A tyrosine on one helix of the bacterial secretory immunoglobulin A-binding protein EsiB lay against two neighbouring CDR3 side chains of a nanobody. EsiB was the target, and that nanobody was the first working design. All structures and outcomes described here were computed, not measured.

Target sequence: MQMPSDDSLARRIESLRFAAEDGHVESMFLLGTAYAQGKGVPRDDALAARWFHQAARKGHARARTSLAYLYSVGRGVRRDPVLAYVLLSQAVAEGDPLARDLIVRLRRCLTPQQLKEAEKRVAKQLAGTR

Starting nanobody: QVQLQESGGGLVQAGGSLRLSCAASERMGSIAVMGWFRQGPGKEREFAAAIIWSGGSTYYADSVKGRFTISRDNDKNTVYLQMNSLKPDDTAVYYCAAVESNIFGSVSDEYSYDYWGQGTQVTVSS

In silico complex, binder last:
């Protein structure tokens, strides 16, 4: 069997919930991905965003990228492409190569005004961390 | 539905090299990921390598870093796994895997991939 079965997915979701509720950061991220895609659970973008946020707060770079995408398109959260850019900038700094690809794409979708605001917020963030 | 066809497996002596190919039946989008997993005798399937399609960022399991190289050919919708300095421990069935978007996934997590090849056997003799 090359692909996981429905039974395997159900057991995986149960295990992820237990571990995420116990504070395991990778499990928070993976549970978020399951909700965002409806894999083993009904799709729930709001719940996905909450789990990604929890993982991102604990330093999970890919979770920050995933959360940024949700903001960029308004899935489970109010659309906020400026915040999405700021989050992707943080994820790039944390070393997520997918964030490097996505920030280029997002930049092309921002208005000049939005880009100016996003870069201002990124610059303040960098100045504040010195 | 994306279909994946692996080729290039076989028998090789320790220290030798082998190159696997995986052709996708459809053009891969820019944020797609293709990768390789392997399952040795009596072992669980494990991540080996992956590449994000448009940016070309590559990922490797620690056990293969420096010996395996993943690459792609956009025109042929194909990824390659160049395997050098092969060891008996590299003996496994190698599976190609793909997903159209890895925004909600991890390259090393088999559950993040939606499409799978049938596998190709690699046997490394001492």
């Amino acid at each position: 069997m090359q692909m996981p079965s429905d039974d395997s997915l159900a057991r995986r979701i149960e295990s992820l919930r237990f571990a995420a509720e116990d504070g395991h950061v990778e499990s928070m991220f993976l549970l978020g991905t399951a909700y965002a895609q409806g894999k083993g659970v009904p799709r729930d973008d709001a719940l996905a965003a909450r789990w990604f946020h929890q993982a991102a707060r604990k330093g999970h770079a890919r979770a920050r990228t995933s959360l940024a995408y949700l903001y960029s398109v308004g899935r489970g959260v109010r659309r906020d492409p400026v915040l999405a850019y700021v989050l992707l900038s943080q994820a790039v700094a944390e070393g997520d190569p997918l964030a490097r690809d996505l920030i280029v794409r997002l930049r092309r979708c921002l208005t000049p005004q939005q880009l100016k605001e996003a870069e201002k917020r990124v610059a303040k963030q960098l100045a504040g961390t010195r | 539905q994306v279909q994946l066809q692996e080729s290039g497996g076989g028998l090789v002596q320790a220290g030798g090299s082998l190159r696997l190919s995986c052709a996708a039946s459809e053009r891969m989008g820019s944020i797609a990921v293709m990768g390789w997993f392997r399952q040795g005798p009596g072992k669980e399937r494990e991540f080996a390598a992956a590449i994000i399609w448009s940016g070309g960022s590559t990922y490797y399991a620690d056990s293969v870093k420096g010996r395996f190289t993943i690459s792609r050919d956009n025109d042929k919708n194909t990824v390659y796994l160049q395997m050098n300095s092969l060891k008996p421990d590299d003996t496994a069935v190698y599976y190609c895997a793909a997903v159209e978007s890895n925004i909600f996934g991890s390259v090393s997590d088999e559950y993040s991939y939606d499409y799978w090849g049938q596998g190709t056997q690699v046997t490394v003799s001492s």

## Candidate 1: Y111S

Y111, in the binder's CDR3, rested against target P4, L9 and R12 and hydrogen-bonded to S8 and, through its backbone, K39. Calculations indicated that Y111S strongly disfavored complex formation. No reliable pose emerged, perhaps because serine was too short to cover the same surface.

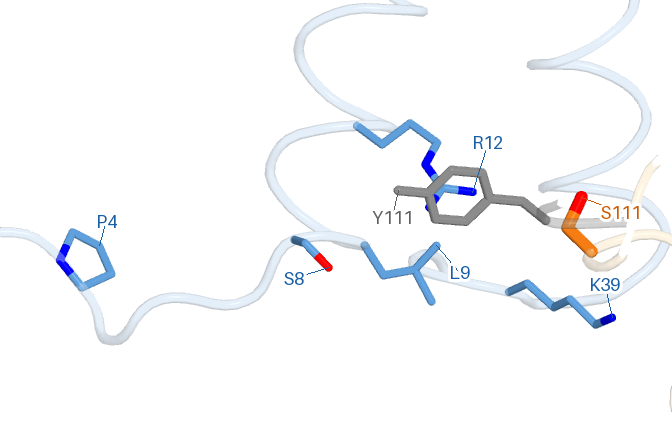
Y111S near target P4, S8, L9, R12 and K39, with the old side chain gray, the new one orange and target residues blue. These views use one predicted model apiece and draw its polar contacts as dashes; the discussion ignores those that don't recur across predictions.

## Candidate 2: Y111I

Isoleucine replaced the same tyrosine against target P4, L9 and R12. The predicted outcome was a large loss of affinity. The binder again could not be placed with confidence, suggesting that hydrophobicity alone could not replace a ring and its hydroxyl.

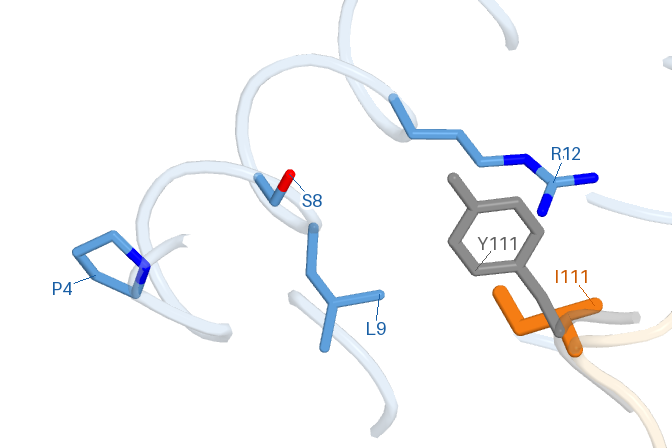
Y111I beside target P4, S8, L9 and R12.

## Candidate 3: F104Y

F104 in CDR3 nestled among target T33, A36, Q37, F52, S66, Y69, L70 and R75. Bearing F104Y, the binder was predicted to bind less strongly. Tyrosine hydrogen-bonded to R75 but lost touch with T33 and S66, so accommodating the hydroxyl probably shifted the ring.

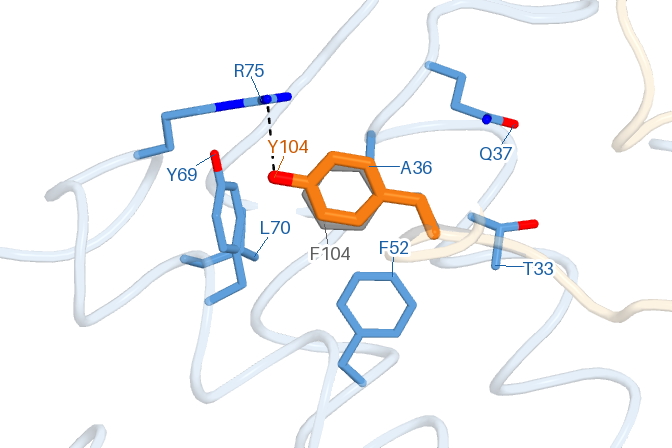
F104Y among target T33, A36, Q37, F52, Y69, L70 and R75.

## Candidate 4: S30D

S30 in CDR1 hydrogen-bonded to target R105. Modelling placed S30D about level with the working design, and serine stayed. Aspartate leaned on R105 and formed a salt bridge, whose benefit may have been offset by the cost of stripping water from the charges.

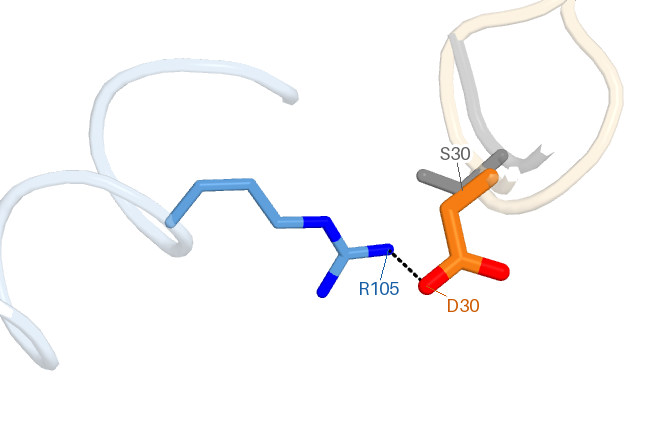
S30D beside target R105.

## Candidate 5: D109E

D109 in CDR3 formed a salt bridge with target R12. According to the calculations, D109E heavily disfavored the complex. Glutamate kept the bridge, but binder Y111 lost its hydrogen bond to target S8. The extra methylene may have disturbed how both binder residues fitted around R12.

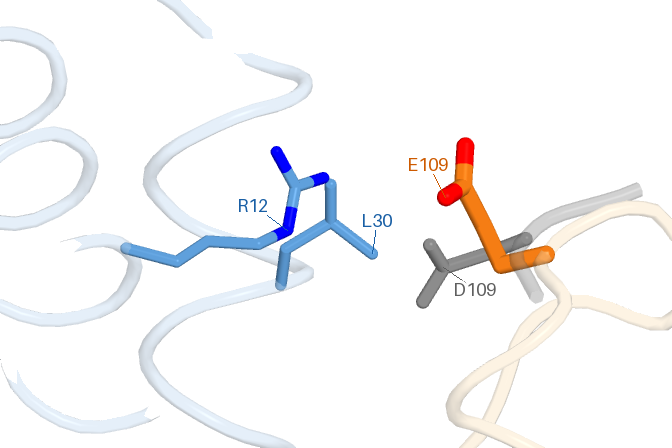
D109E with target R12 and L30.

## Candidate 6: I103L

I103 in CDR3 touched target Y69 and L102, and its backbone hydrogen-bonded to S66. For I103L, the prediction was a loss of affinity. Leucine retained S66 and Y69 but traded L102 for L98, suggesting that side-chain shape mattered even at equal size.

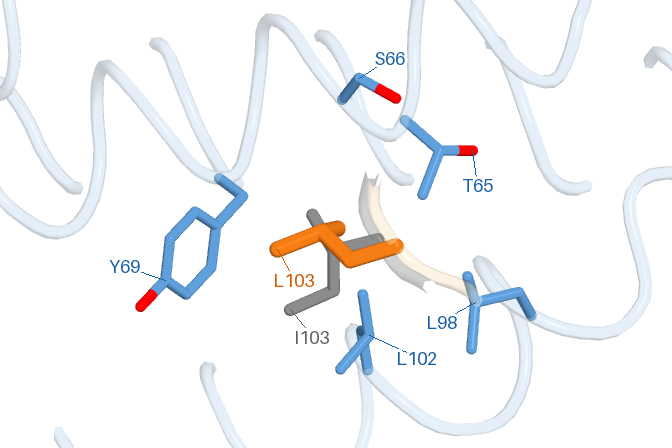
I103L among target T65, S66, Y69, L98 and L102.

## Candidate 7: A32G

A32 in CDR1 had no lasting contact with the target. With A32G, the binder was expected to bind more strongly, and it became the working design. Glycine made no steady contact either, but binder S57 now met target P97, and binder D109 met target L30. Removing the methyl group may have let the loops settle closer.

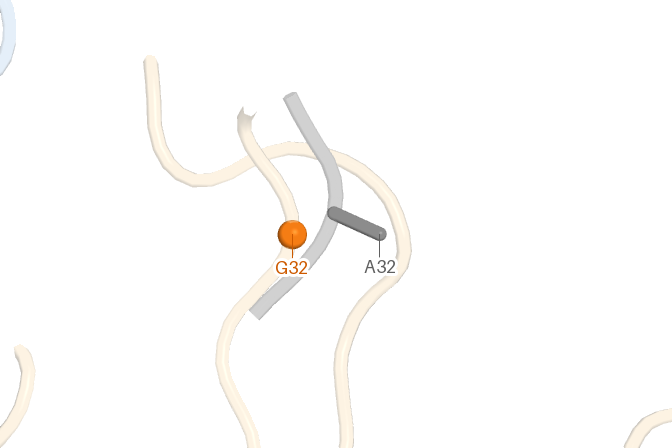
A32G, with no target residue near enough to draw.

## Candidate 8: S106N

S106 in CDR3 only grazed target E26, F29 and L30. The model ranked S106N below the working design. Asparagine hydrogen-bonded to E26 and binder I31 reached target L102, but binder D109 parted from target L30. The new bond apparently did not repay the cost of fitting a larger polar group.

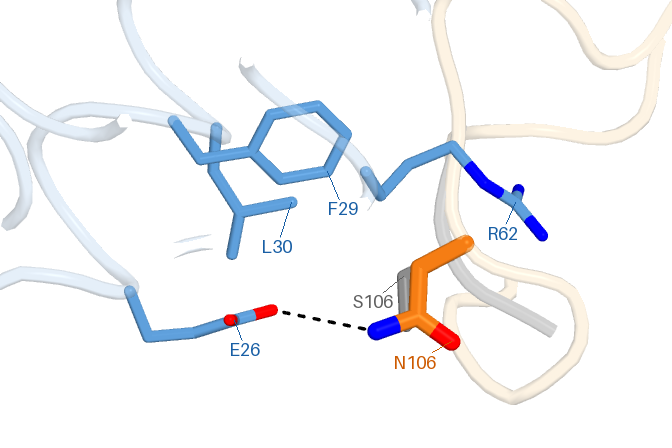
S106N near target E26, F29, L30 and R62.

## Candidate 9: I31R+G32A+S101I+Y111R

Binder I31 touched target L98, binder G32 and S101 had no steady partners, and binder Y111 covered the patch around target P4, L9 and R12. Calculations showed the four mutations together strongly disfavoring complex formation. No dependable pose remained. Losing Y111 was a plausible cause, given its earlier replacements, but its share could not be separated.

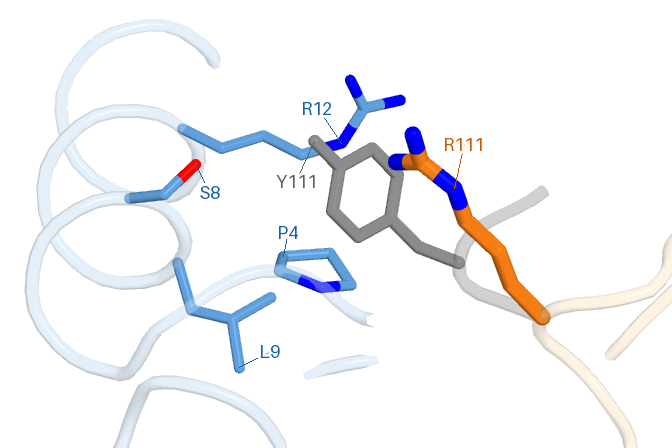
Y111R beside target P4, S8, L9 and R12.

## Candidate 10: I31L

I31 in CDR1 lay against target L98. The predicted result of I31L was a gain of affinity, and it joined A32G in the working design. Leucine kept L98 and also reached target R105. Branching farther from the backbone probably helped it meet the arginine's long side chain.

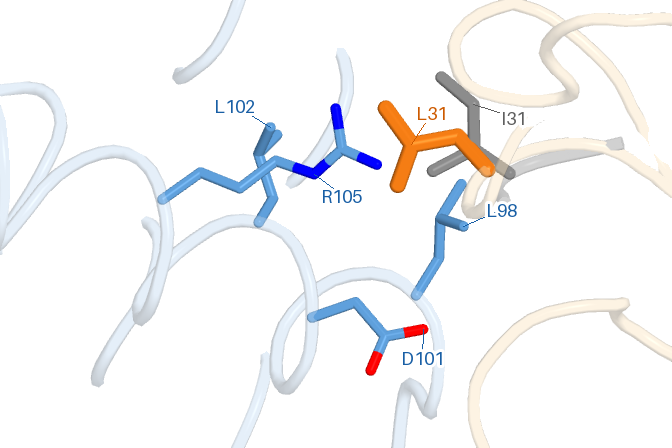
I31L with target L98, D101, L102 and R105.

## Candidate 11: S54G+S57T+E100M+N102A

In CDR2, S54 hydrogen-bonded to target D101 and S57 touched target P97. In CDR3, E100 had no steady partner, while N102 hydrogen-bonded to target R62 through both backbone and side chain. Carrying all four mutations, the binder was predicted to bind more strongly, and all entered the working design.

T57 kept P97, A102 kept the backbone bond, and G54 and M100 made no lasting contact. Binder S30 gained a hydrogen bond to target D101, while framework Y95 and W116 lost contact with target Q2 and M3, respectively. These contacts did not readily explain the gain, and no single mutation could be credited.

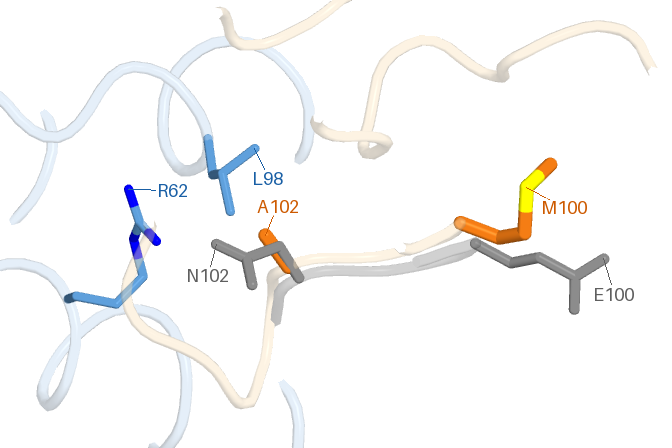
N102A and E100M with target R62 and L98.

## Candidate 12: G105Y

G105 in CDR3 hydrogen-bonded through its backbone to target R62. Modelling put G105Y far below the working design. Tyrosine kept that bond and lay against R62, and binder A102 reached target L98. The contacts left the loss unexplained, though the loop may have needed glycine's conformational freedom.

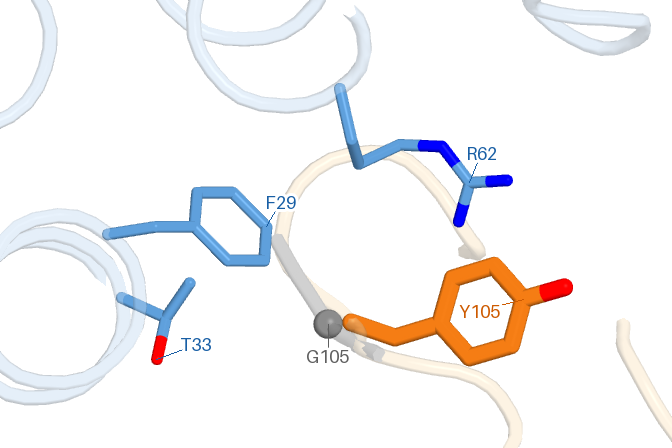
G105Y near target F29, T33 and R62.

## Candidate 13: I103Y

Binder I103 still touched target Y69 and L102 and bonded to S66. The calculations indicated that I103Y disfavored the complex. Tyrosine preserved these contacts, and the backbone of binder G105 gained a hydrogen bond to target T33. However, bonds from binder S30 to target D101 and from the binder's F104 backbone to target Q37 disappeared. Like leucine, the ring seemed a poorer fit than isoleucine.

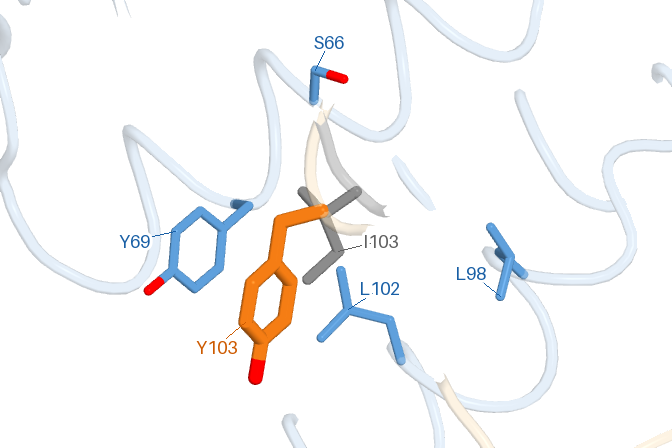
I103Y among target S66, Y69, L98 and L102.

## Candidate 14: S30G+A102I+G105R+D109Y

Binder S30 bonded to target D101 and R105, the binder's A102 and G105 backbones to target R62, and binder D109 engaged target R12 and L30. The computed outcome was a large loss of affinity.

G30 lost both bonds, I102 rested on target L98, and Y109 touched R12 and L30 without a salt bridge. The new arginine bonded to target Q37 but sat near the like-charged K39. Binder Y59 gained a bond to R62, yet the backbone bonds to target R62 and S66 vanished. Lost anchoring and charge repulsion probably both contributed.

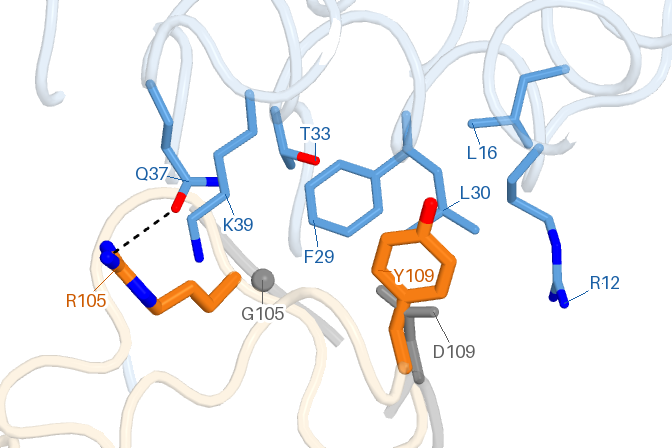
G105R and D109Y near target R12, L30, T33, Q37 and K39.

## Candidate 15: L31I+I103V+G105L+D109G

By now binder L31 touched target D101, L102 and R105. In CDR3, I103 engaged target S66, Y69 and L102, G105 held target R62, and D109 met target R12 and L30. With these four mutations, the binder was predicted to bind far less strongly.

I31 contacted target L98 and L102, V103 and L105 kept their predecessors' partners, and G109 had none. The bonds from binder S30 to target D101 and binder F104 to target Q37 also went. The missing salt bridge and a less flexible position 105 were possible causes, though neither was isolated here.

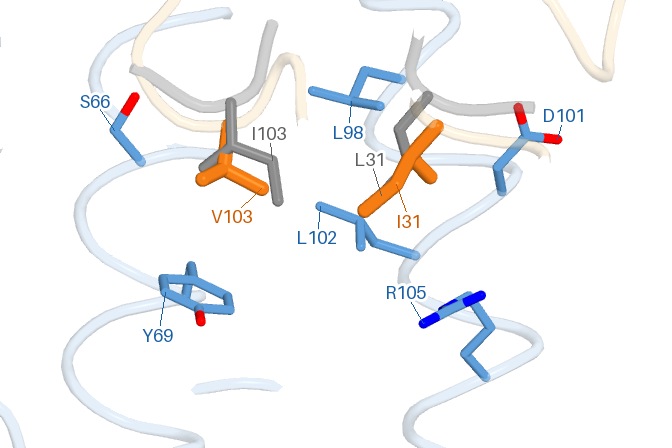
I103V and L31I with target S66, Y69, L98, D101, L102 and R105.

## Candidate 16: Y111D

Binder Y111 still covered target P4, L9 and R12 and bonded to S8 and K39. The model placed Y111D far below the working design. Aspartate formed a salt bridge with R12 and kept the backbone bond to K39, but lost P4, L9 and S8. A charge pair apparently could not replace the ring's broad coverage.

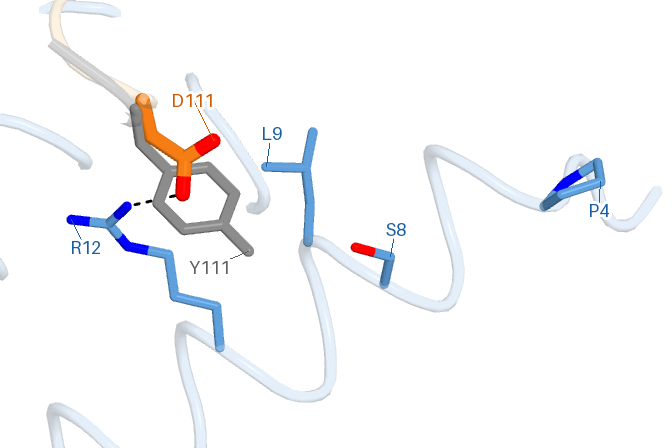
Y111D beside target P4, S8, L9 and R12.

## The final design and what EsiB wanted

The best design carried I31L+A32G+S54G+S57T+E100M+N102A. It was predicted to be far better than the start, with a confidently modelled interface.

Final nanobody: QVQLQESGGGLVQAGGSLRLSCAASERMGSLGVMGWFRQGPGKEREFAAAIIWGGGTTYYADSVKGRFTISRDNDKNTVYLQMNSLKPDDTAVYYCAAVMSAIFGSVSDEYSYDYWGQGTQVTVSS

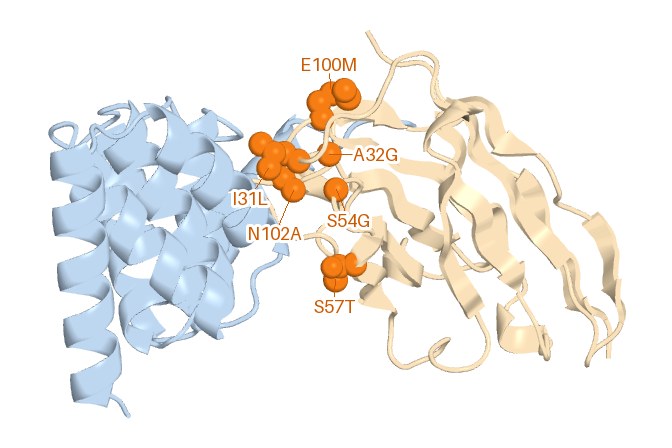
The final complex, with the target pale blue, the binder pale orange and side chains that differ from the start as orange spheres.

The predictions favored an interface carried by the binder's CDR3: phenylalanine at 104 in the pocket around target Y69, isoleucine at 103, glycine at 105, a short acid at 109 facing target R12, and tyrosine at 111 across target P4, S8 and L9. Backbone hydrogen bonds tied this loop to target R62 and S66.

Predicted gains came from around that core: leucine at binder position 31, glycine at 32, and the joint change at 54, 57, 100 and 102. The models disfavored bulk at 105, asparagine at 106, every replacement tried at 111, and even conservative swaps at 103, 104 and 109. An added hydrogen bond or salt bridge did not earn a predicted gain when it cost existing packing.